Biochemist: The target is a bacterial immunity protein containing an Imm33 domain: MNKKFKLSADEIGPVATGFGSCFASDHITVEGRKVGFMYREAPDNELDSGWRFLSGLETQEYLDNPDHLSIYDVNTIANYDASIAKHLTASVGSAFAKAENGEFIEEAAPSDPDA

The starting antibody Fv, numbered sequentially along each chain, is: VH: EVQLVESGGGLVQPGGSLRLSCAASGFTLSKFGMNWVRQAPGKGLEWVGEIRNIRGEITTHYAESVKGRFTISRDDSKNSLYLQMNSLKTEDTAVYYCARRYYPHEDPAYEDYYMDPWGQGTTVTVSS VL: DIVMTQTPLSLSVTPGQPASISCKSSQSLRYFPGFNKLNWVLQKPGQSPQRLIYEASNRLSGVPDRFSGSGSGTDFTLKISRVEAEDVGVYYCMQEREGMTFGQGTKLEIK

The two are predicted to dock like this:
Amino acid sequence: MNKKFKLSADEIGPVATGFGSCFASDHITVEGRKVGFMYREAPDNELDSGWRFLSGLETQEYLDNPDHLSIYDVNTIANYDASIAKHLTASVGSAFAKAENGEFIEEAAPSDPDA
Amino acid sequence: EVQLVESGGGLVQPGGSLRLSCAASGFTLSKFGMNWVRQAPGKGLEWVGEIRNIRGEITTHYAESVKGRFTISRDDSKNSLYLQMNSLKTEDTAVYYCARRYYPHEDPAYEDYYMDPWGQGTTVTVSS
Amino acid sequence: DIVMTQTPLSLSVTPGQPASISCKSSQSLRYFPGFNKLNWVLQKPGQSPQRLIYEASNRLSGVPDRFSGSGSGTDFTLKISRVEAEDVGVYYCMQEREGMTFGQGTKLEIK
């Protein structure tokens, strides 16, 4: 089913173009929350930047439901939260959590629960 | 318009060689993974192999049935994909398709990246 | 290698009735929480293959909503809620986790 995105296609402008695709939770694109956690995995395919964007408020049960996530251009997520832009060149394996003051602080990347 | 057009099929004897071409238009072939898929007469679809380009690293992978005999390559200046087939066997008789890897992308601002292009196929017949 | 097993291999369906095709993979196709690298492909008579469903349940643009995909991990299903004459062809499940491997195909005919 089509999601009701907080920003329409006409509202997406160039903020951080050219990084490729990413995953993001509905907390960001449907509820309009800012990015609270971002991490970079090995790319899955030629277009995948490796970036994954979360609000930081998602439960694991929420994230296990495929309807709560979608694939976007990184620029689209940067339109929801431009503060991600300065971190997008970080290497695979990087992770950042937004502190109380609104700035991202580097931290350990999440572990795969199946590993 | 996004298109893939295969060519180079024909009749060849067992043990022979043949090179198939796949010309792409409407997109830059080097930005995407590409596949060869074949279909023997009256049979199902069978993957032949792929060429990938992830962060500049070019890799190829092949189905076991063709490994060591078939080679996938591309020429970015001609926007074309190739399948070199050596040591052909009668069981290689099939229609050969090239196909671009599909990239799921559910972003309404970027819909043009969700195309699923397949070629029309080119027929290879390996017969004594 | 990931083996894809489809059942049934042939269906004969009265127009307007539902159809269901099952696909089982020899290994999990799960990728990132909730996503699966499972596709459904249709080859109509005399045509090139065309993708209908990606990521187990998502329809490509232009695919009628009577087609639906479901499943996760190793077990997947394609359903057609009301079969129409234009739906005849061979349906394949196909994984893209490691290479690209097809099921045997299910031939759908109108009875």

All structures and binding effects here are inferred by computation, not observed.

Is changing heavy-chain tyrosine 103 to phenylalanine and light-chain asparagine 58 to serine likely to harm binding?

Structural biologist: Yes, it is predicted to be very harmful. Tyr103 lies against target Asn45, Glu46 and Leu47 and hydrogen-bonds to Glu46, while Asn58 has no stable contact. The variant cannot be placed reliably, perhaps because the hydroxyl is gone.

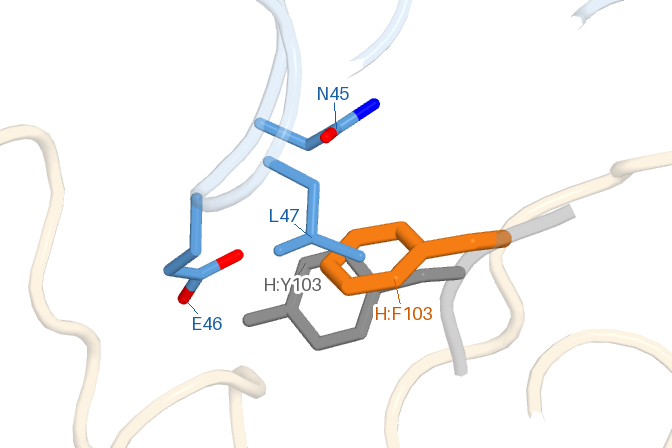
Heavy-chain tyrosine 103 (gray) to phenylalanine (orange), with target Asn45, Glu46 and Leu47 (blue). These views use one predicted model apiece and draw its polar contacts as dashes; only those that persist from model to model count as bonds in the text.

Biochemist: Which direction does binding move with heavy-chain tyrosine 103 to asparagine and light-chain tyrosine 31 to lysine?

Structural biologist: Sharply downward in the prediction, with no dependable binding mode. Tyr31 normally meets target Phe23 and Asp44, so losing both contacting rings may remove too much surface.

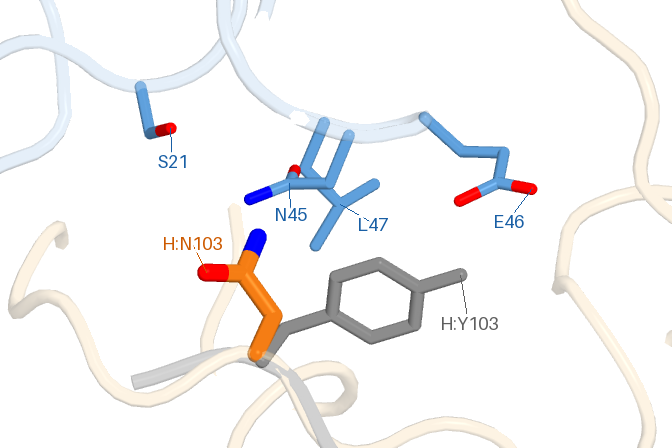
Heavy-chain tyrosine 103 to asparagine, overlaid on the reference pose near target Asn45, Glu46 and Leu47.

Biochemist: What happens if we go with heavy-chain lysine 31 to tyrosine and alanine 109 to methionine?

Structural biologist: Predicted binding gets much weaker, and the geometry is uncertain. Lys31 only grazes the target, but Ala109 fits against target Ala9 and Ile12, where methionine may be too large.

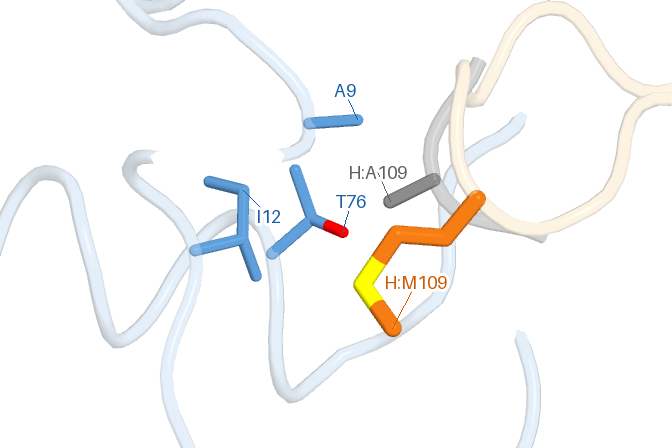
Heavy-chain alanine 109 to methionine, with target Ala9, Ile12 and Thr76.

Biochemist: Are heavy-chain arginine 52 to asparagine and proline 104 to isoleucine harmful or helpful?

Structural biologist: Very harmful, as modelled, leaving no convincing complex. Neutral asparagine cannot replace Arg52's salt bridge to target Glu46. Pro104 rests on target Ile71 and may also shape its own loop.

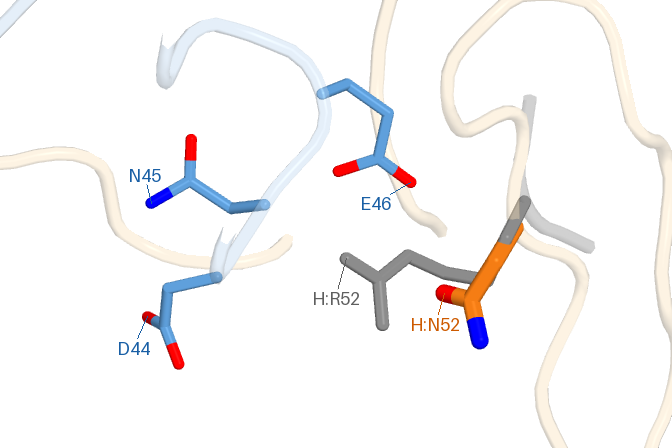
Heavy-chain arginine 52 to asparagine, with target Asp44, Asn45 and Glu46.

Biochemist: Are heavy-chain proline 108 to valine and light-chain tyrosine 31 to phenylalanine likely to hurt?

Structural biologist: Yes, a large loss is expected. Pro108 sits against target Phe5, and Tyr31's hydroxyl may suit nearby target Asp44. Without a trustworthy structure, either mutation could be responsible.

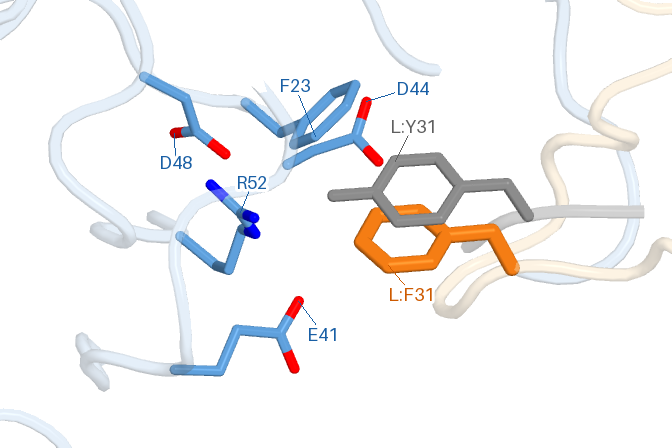
Light-chain tyrosine 31 to phenylalanine, with target Phe23 and Asp44.

Biochemist: Where does binding go with heavy-chain lysine 31 to proline and aspartate 107 to tryptophan?

Structural biologist: Far downward, computationally, with no settled placement. Asp107 touches target Tyr72 and hydrogen-bonds to Thr76 and the Asp73 backbone. Bulky tryptophan probably cannot reproduce that polar fit.

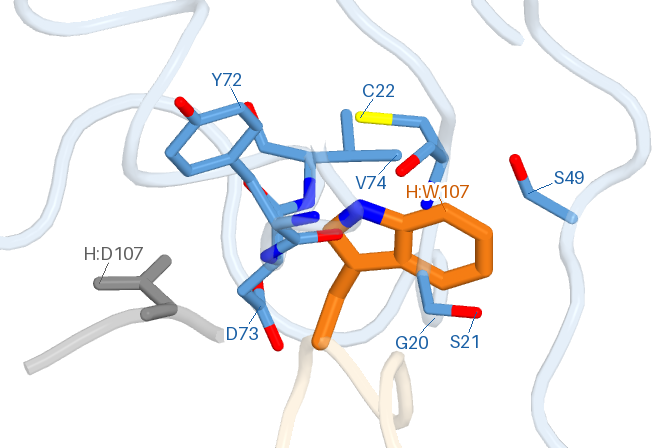
Heavy-chain aspartate 107 to tryptophan, overlaid on the reference pose near target Tyr72 and Asp73.

Biochemist: What happens with heavy-chain tyrosine 103 to aspartate and histidine 105 to arginine?

Structural biologist: Modelled binding weakens greatly, and no clear arrangement emerges. Aspartate may repel target Glu46, while arginine may disturb His105's contacts with target Tyr72 and Asp73.

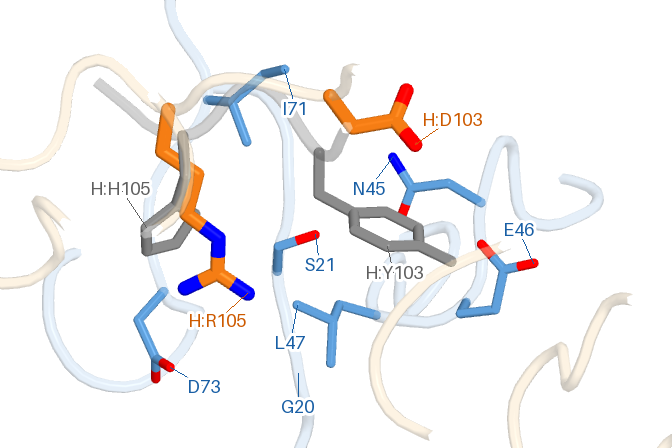
Heavy-chain tyrosine 103 to aspartate and histidine 105 to arginine, with target Glu46, Ile71 and Asp73.

Biochemist: Do heavy-chain proline 108 to glutamate and light-chain glycine 34 to proline harm or help the complex?

Structural biologist: They are predicted to harm it badly, leaving its structure unresolved. Glutamate would put charge beside hydrophobic target Phe5. Gly34 merely brushes target Pro66, but its flexibility may matter.

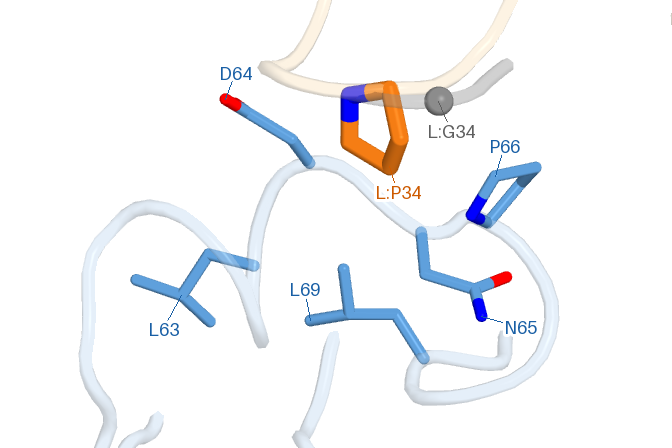
Light-chain glycine 34 to proline, with target Leu63, Asp64 and Pro66.

Biochemist: Are light-chain proline 33 to leucine and phenylalanine 35 to arginine likely to be harmful?

Structural biologist: No, they are predicted to be strongly beneficial, and this design replaces the start as the reference. Pro33 skims target Leu69, whereas leucine settles against Phe23. Arg35 gives up target Leu69 but keeps Phe23 and Ile71, and its charge may suit this acidic protein.

Elsewhere, heavy-chain Glu106 gains a hydrogen bond to the target's Ile71 backbone, though heavy-chain Pro104 and His105 lose contacts. Neither mutation can take sole credit.

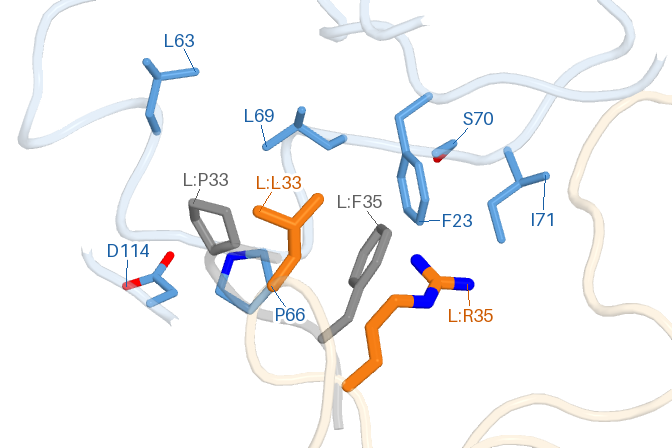
Light-chain proline 33 to leucine and phenylalanine 35 to arginine, with target Phe23, Leu69 and Ile71.

Biochemist: Which way does binding move with heavy-chain asparagine 53 to histidine and tyrosine 110 to leucine?

Structural biologist: Upward in the prediction, so both join the reference. His53 preserves the backbone hydrogen bond to target Glu46. Leu110 stays against target Asp73 but lacks tyrosine's hydrogen bond to Asn75. The contacts do not explain the gain.

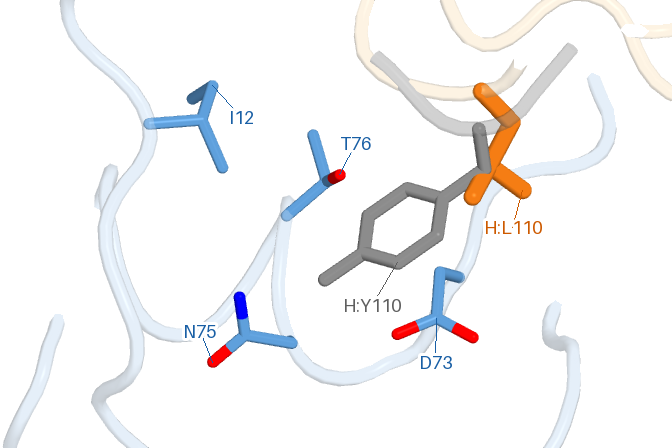
Heavy-chain tyrosine 110 to leucine, with target Asp73 and Asn75.

Biochemist: What if we go with light-chain glycine 34 to proline and serine 57 to arginine?

Structural biologist: Computed binding gets much weaker. Yet Pro34 reaches target Leu63, Asp64 and Pro66, and Arg57 forms a salt bridge to target Asp67 where serine has no lasting contact. Backbone strain from proline may outweigh these additions.

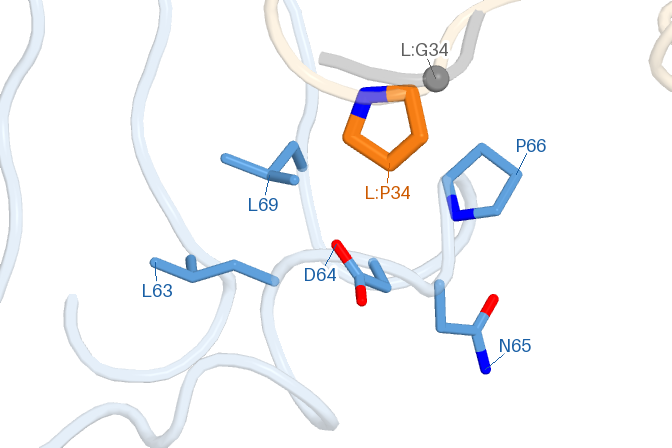
Light-chain glycine 34 to proline, with target Leu63, Asp64 and Pro66.

Biochemist: Are heavy-chain isoleucine 54 to threonine and proline 108 to alanine harmful or helpful?

Structural biologist: Very harmful by prediction, with no reliable docking. Ile54 covers target Asn45 and Glu46, and threonine offers less surface. Alanine may loosen the loop facing target Phe5, as valine and glutamate might.

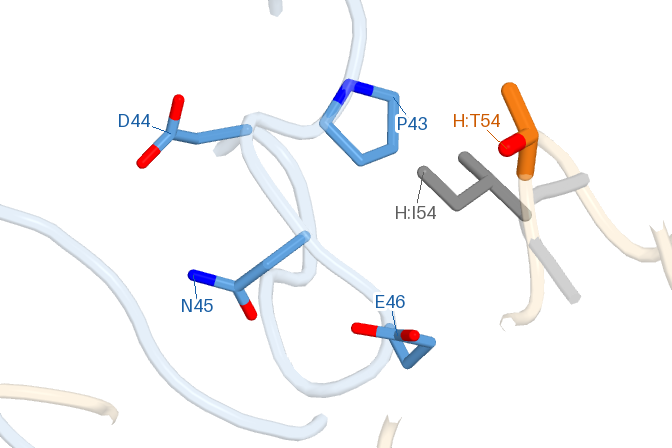
Heavy-chain isoleucine 54 to threonine, with target Asn45 and Glu46.

Biochemist: Is pairing heavy-chain tyrosine 103 to phenylalanine with light-chain glycine 34 to proline likely to hurt?

Structural biologist: Yes, severely in the model, and the orientation is uncertain. The missing hydroxyl near target Glu46 and a stiffer loop near target Pro66 remain plausible causes.

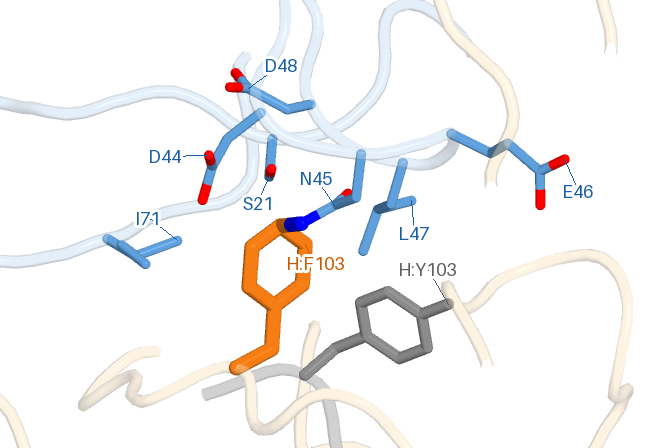
Heavy-chain tyrosine 103 to phenylalanine, with target Asn45, Glu46 and Leu47.

Biochemist: Which direction does binding take with heavy-chain arginine 55 to glycine and light-chain leucine 33 back to proline?

Structural biologist: Upward, as computed, making this the reference. Gly55 gives up arginine's contact with target Pro43. Pro33 trades packing against target Phe23 and Leu69 for glancing contacts with Pro66 and Asp114, while light-chain Phe32 picks up target Leu69. That rearrangement may help, although this step does not separate the mutations.

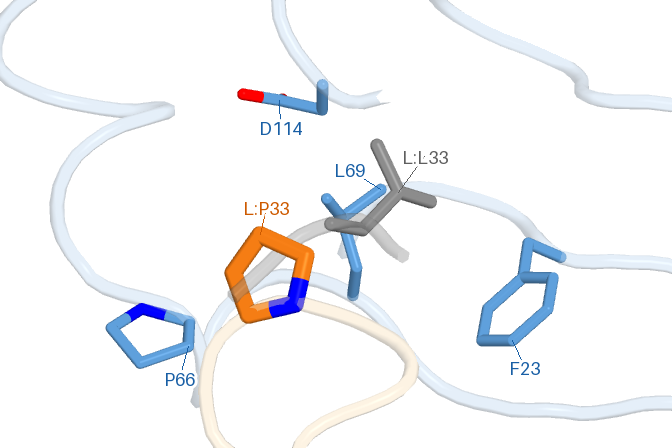
Light-chain leucine 33 to proline, with target Phe23, Pro66, Leu69 and Asp114.

Biochemist: What happens with heavy-chain aspartate 107 to proline and light-chain arginine 35 to lysine?

Structural biologist: Expected binding falls steeply. Proline loses the hydrogen bonds to target Asp73 and Thr76, and neighbouring contacts shift. Lys35 bonds to the target backbone at Pro66 and Leu69 but leaves Phe23 and Ile71. Either loss could matter.

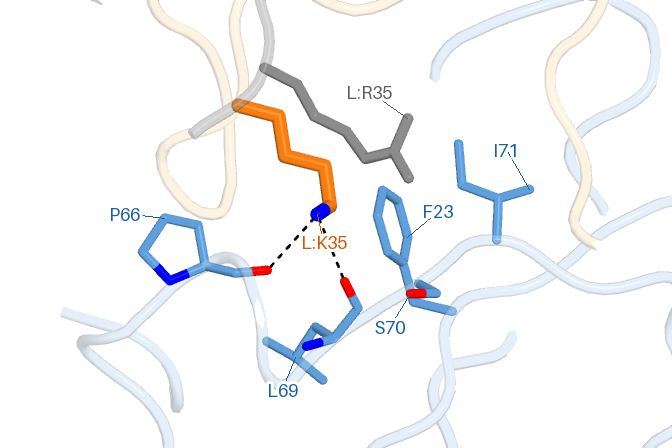
Light-chain arginine 35 to lysine, with target Phe23, Pro66, Leu69 and Ile71.

Biochemist: Do heavy-chain tyrosine 103 to phenylalanine and tyrosine 114 to isoleucine harm or help?

Structural biologist: The prediction is substantial harm. Phe103 still meets target Asn45 and Leu47 and adds Ser21 and Ile71, but loses Glu46 and its hydrogen bond. Neither residue at heavy-chain 114 consistently touches the target, so suspicion again falls on Tyr103's hydroxyl.

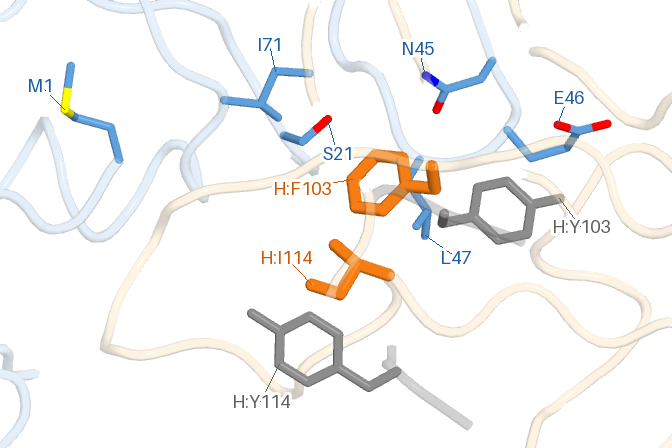
Heavy-chain tyrosine 103 to phenylalanine and tyrosine 114 to isoleucine, with target Ser21, Glu46, Leu47 and Ile71.

Biochemist: Are heavy-chain histidine 105 to serine and light-chain proline 33 to leucine likely to be harmful?

Structural biologist: Yes, predicted binding is far worse. Serine swaps histidine's packing against target Ile71 for a hydrogen bond to its backbone. Leu33 regains target Phe23 and Leu69, while light-chain Phe32 loses Leu69. Leucine also appears in an earlier improvement, so the lost histidine ring may matter more.

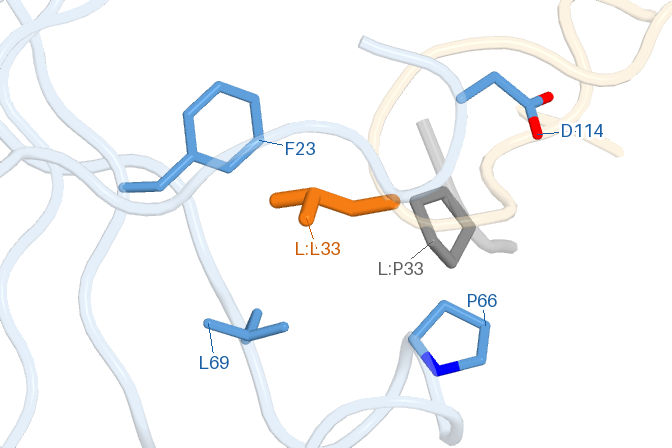
Light-chain proline 33 to leucine, with target Phe23 and Leu69.

Biochemist: Which design comes out best?

Structural biologist: The one carrying heavy-chain His53, Gly55 and Leu110 with light-chain Arg35. It has a confidently modelled interface and is predicted to bind far better than the start: VH: EVQLVESGGGLVQPGGSLRLSCAASGFTLSKFGMNWVRQAPGKGLEWVGEIRHIGGEITTHYAESVKGRFTISRDDSKNSLYLQMNSLKTEDTAVYYCARRYYPHEDPALEDYYMDPWGQGTTVTVSS VL: DIVMTQTPLSLSVTPGQPASISCKSSQSLRYFPGRNKLNWVLQKPGQSPQRLIYEASNRLSGVPDRFSGSGSGTDFTLKISRVEAEDVGVYYCMQEREGMTFGQGTKLEIK

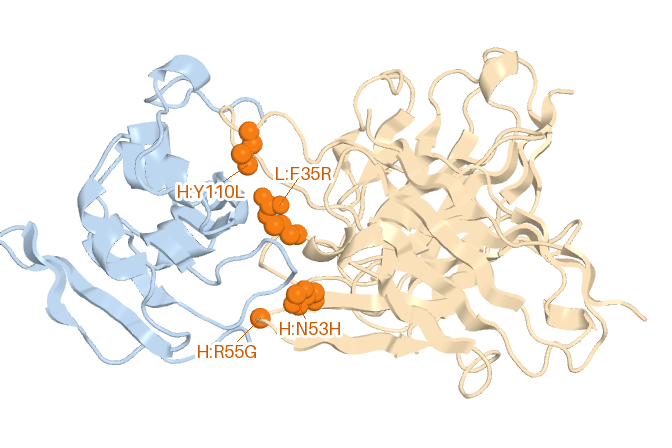
The whole final complex, with target pale blue, binder pale orange and side chains differing from the start as orange spheres.

Biochemist: So what does this target want from a binder?

Structural biologist: The predictions favor surrounding target Glu46 with heavy-chain partners: positive Arg52, hydrogen-bonding aromatic Tyr103, hydrophobic Ile54, and the backbones of Gly33 and His53. Along target Ser70 to Thr76, they favor heavy-chain His105's ring and hydrogen bonds from Glu106 and Asp107. Rigid heavy-chain Pro108 and small Ala109 suit target Phe5 and Ile12.

From the light chain, they favor aromatic Phe32 and long, positive Arg35 over target Phe23, Leu69 and Ile71, with light-chain Tyr31 and positive Lys37 beside target Asp44.

They argue against replacing heavy-chain Tyr103, Asp107 or Pro108, or putting proline at light-chain 34, even when new contacts appear. Because the mutations come in pairs, each single-position preference remains an inference.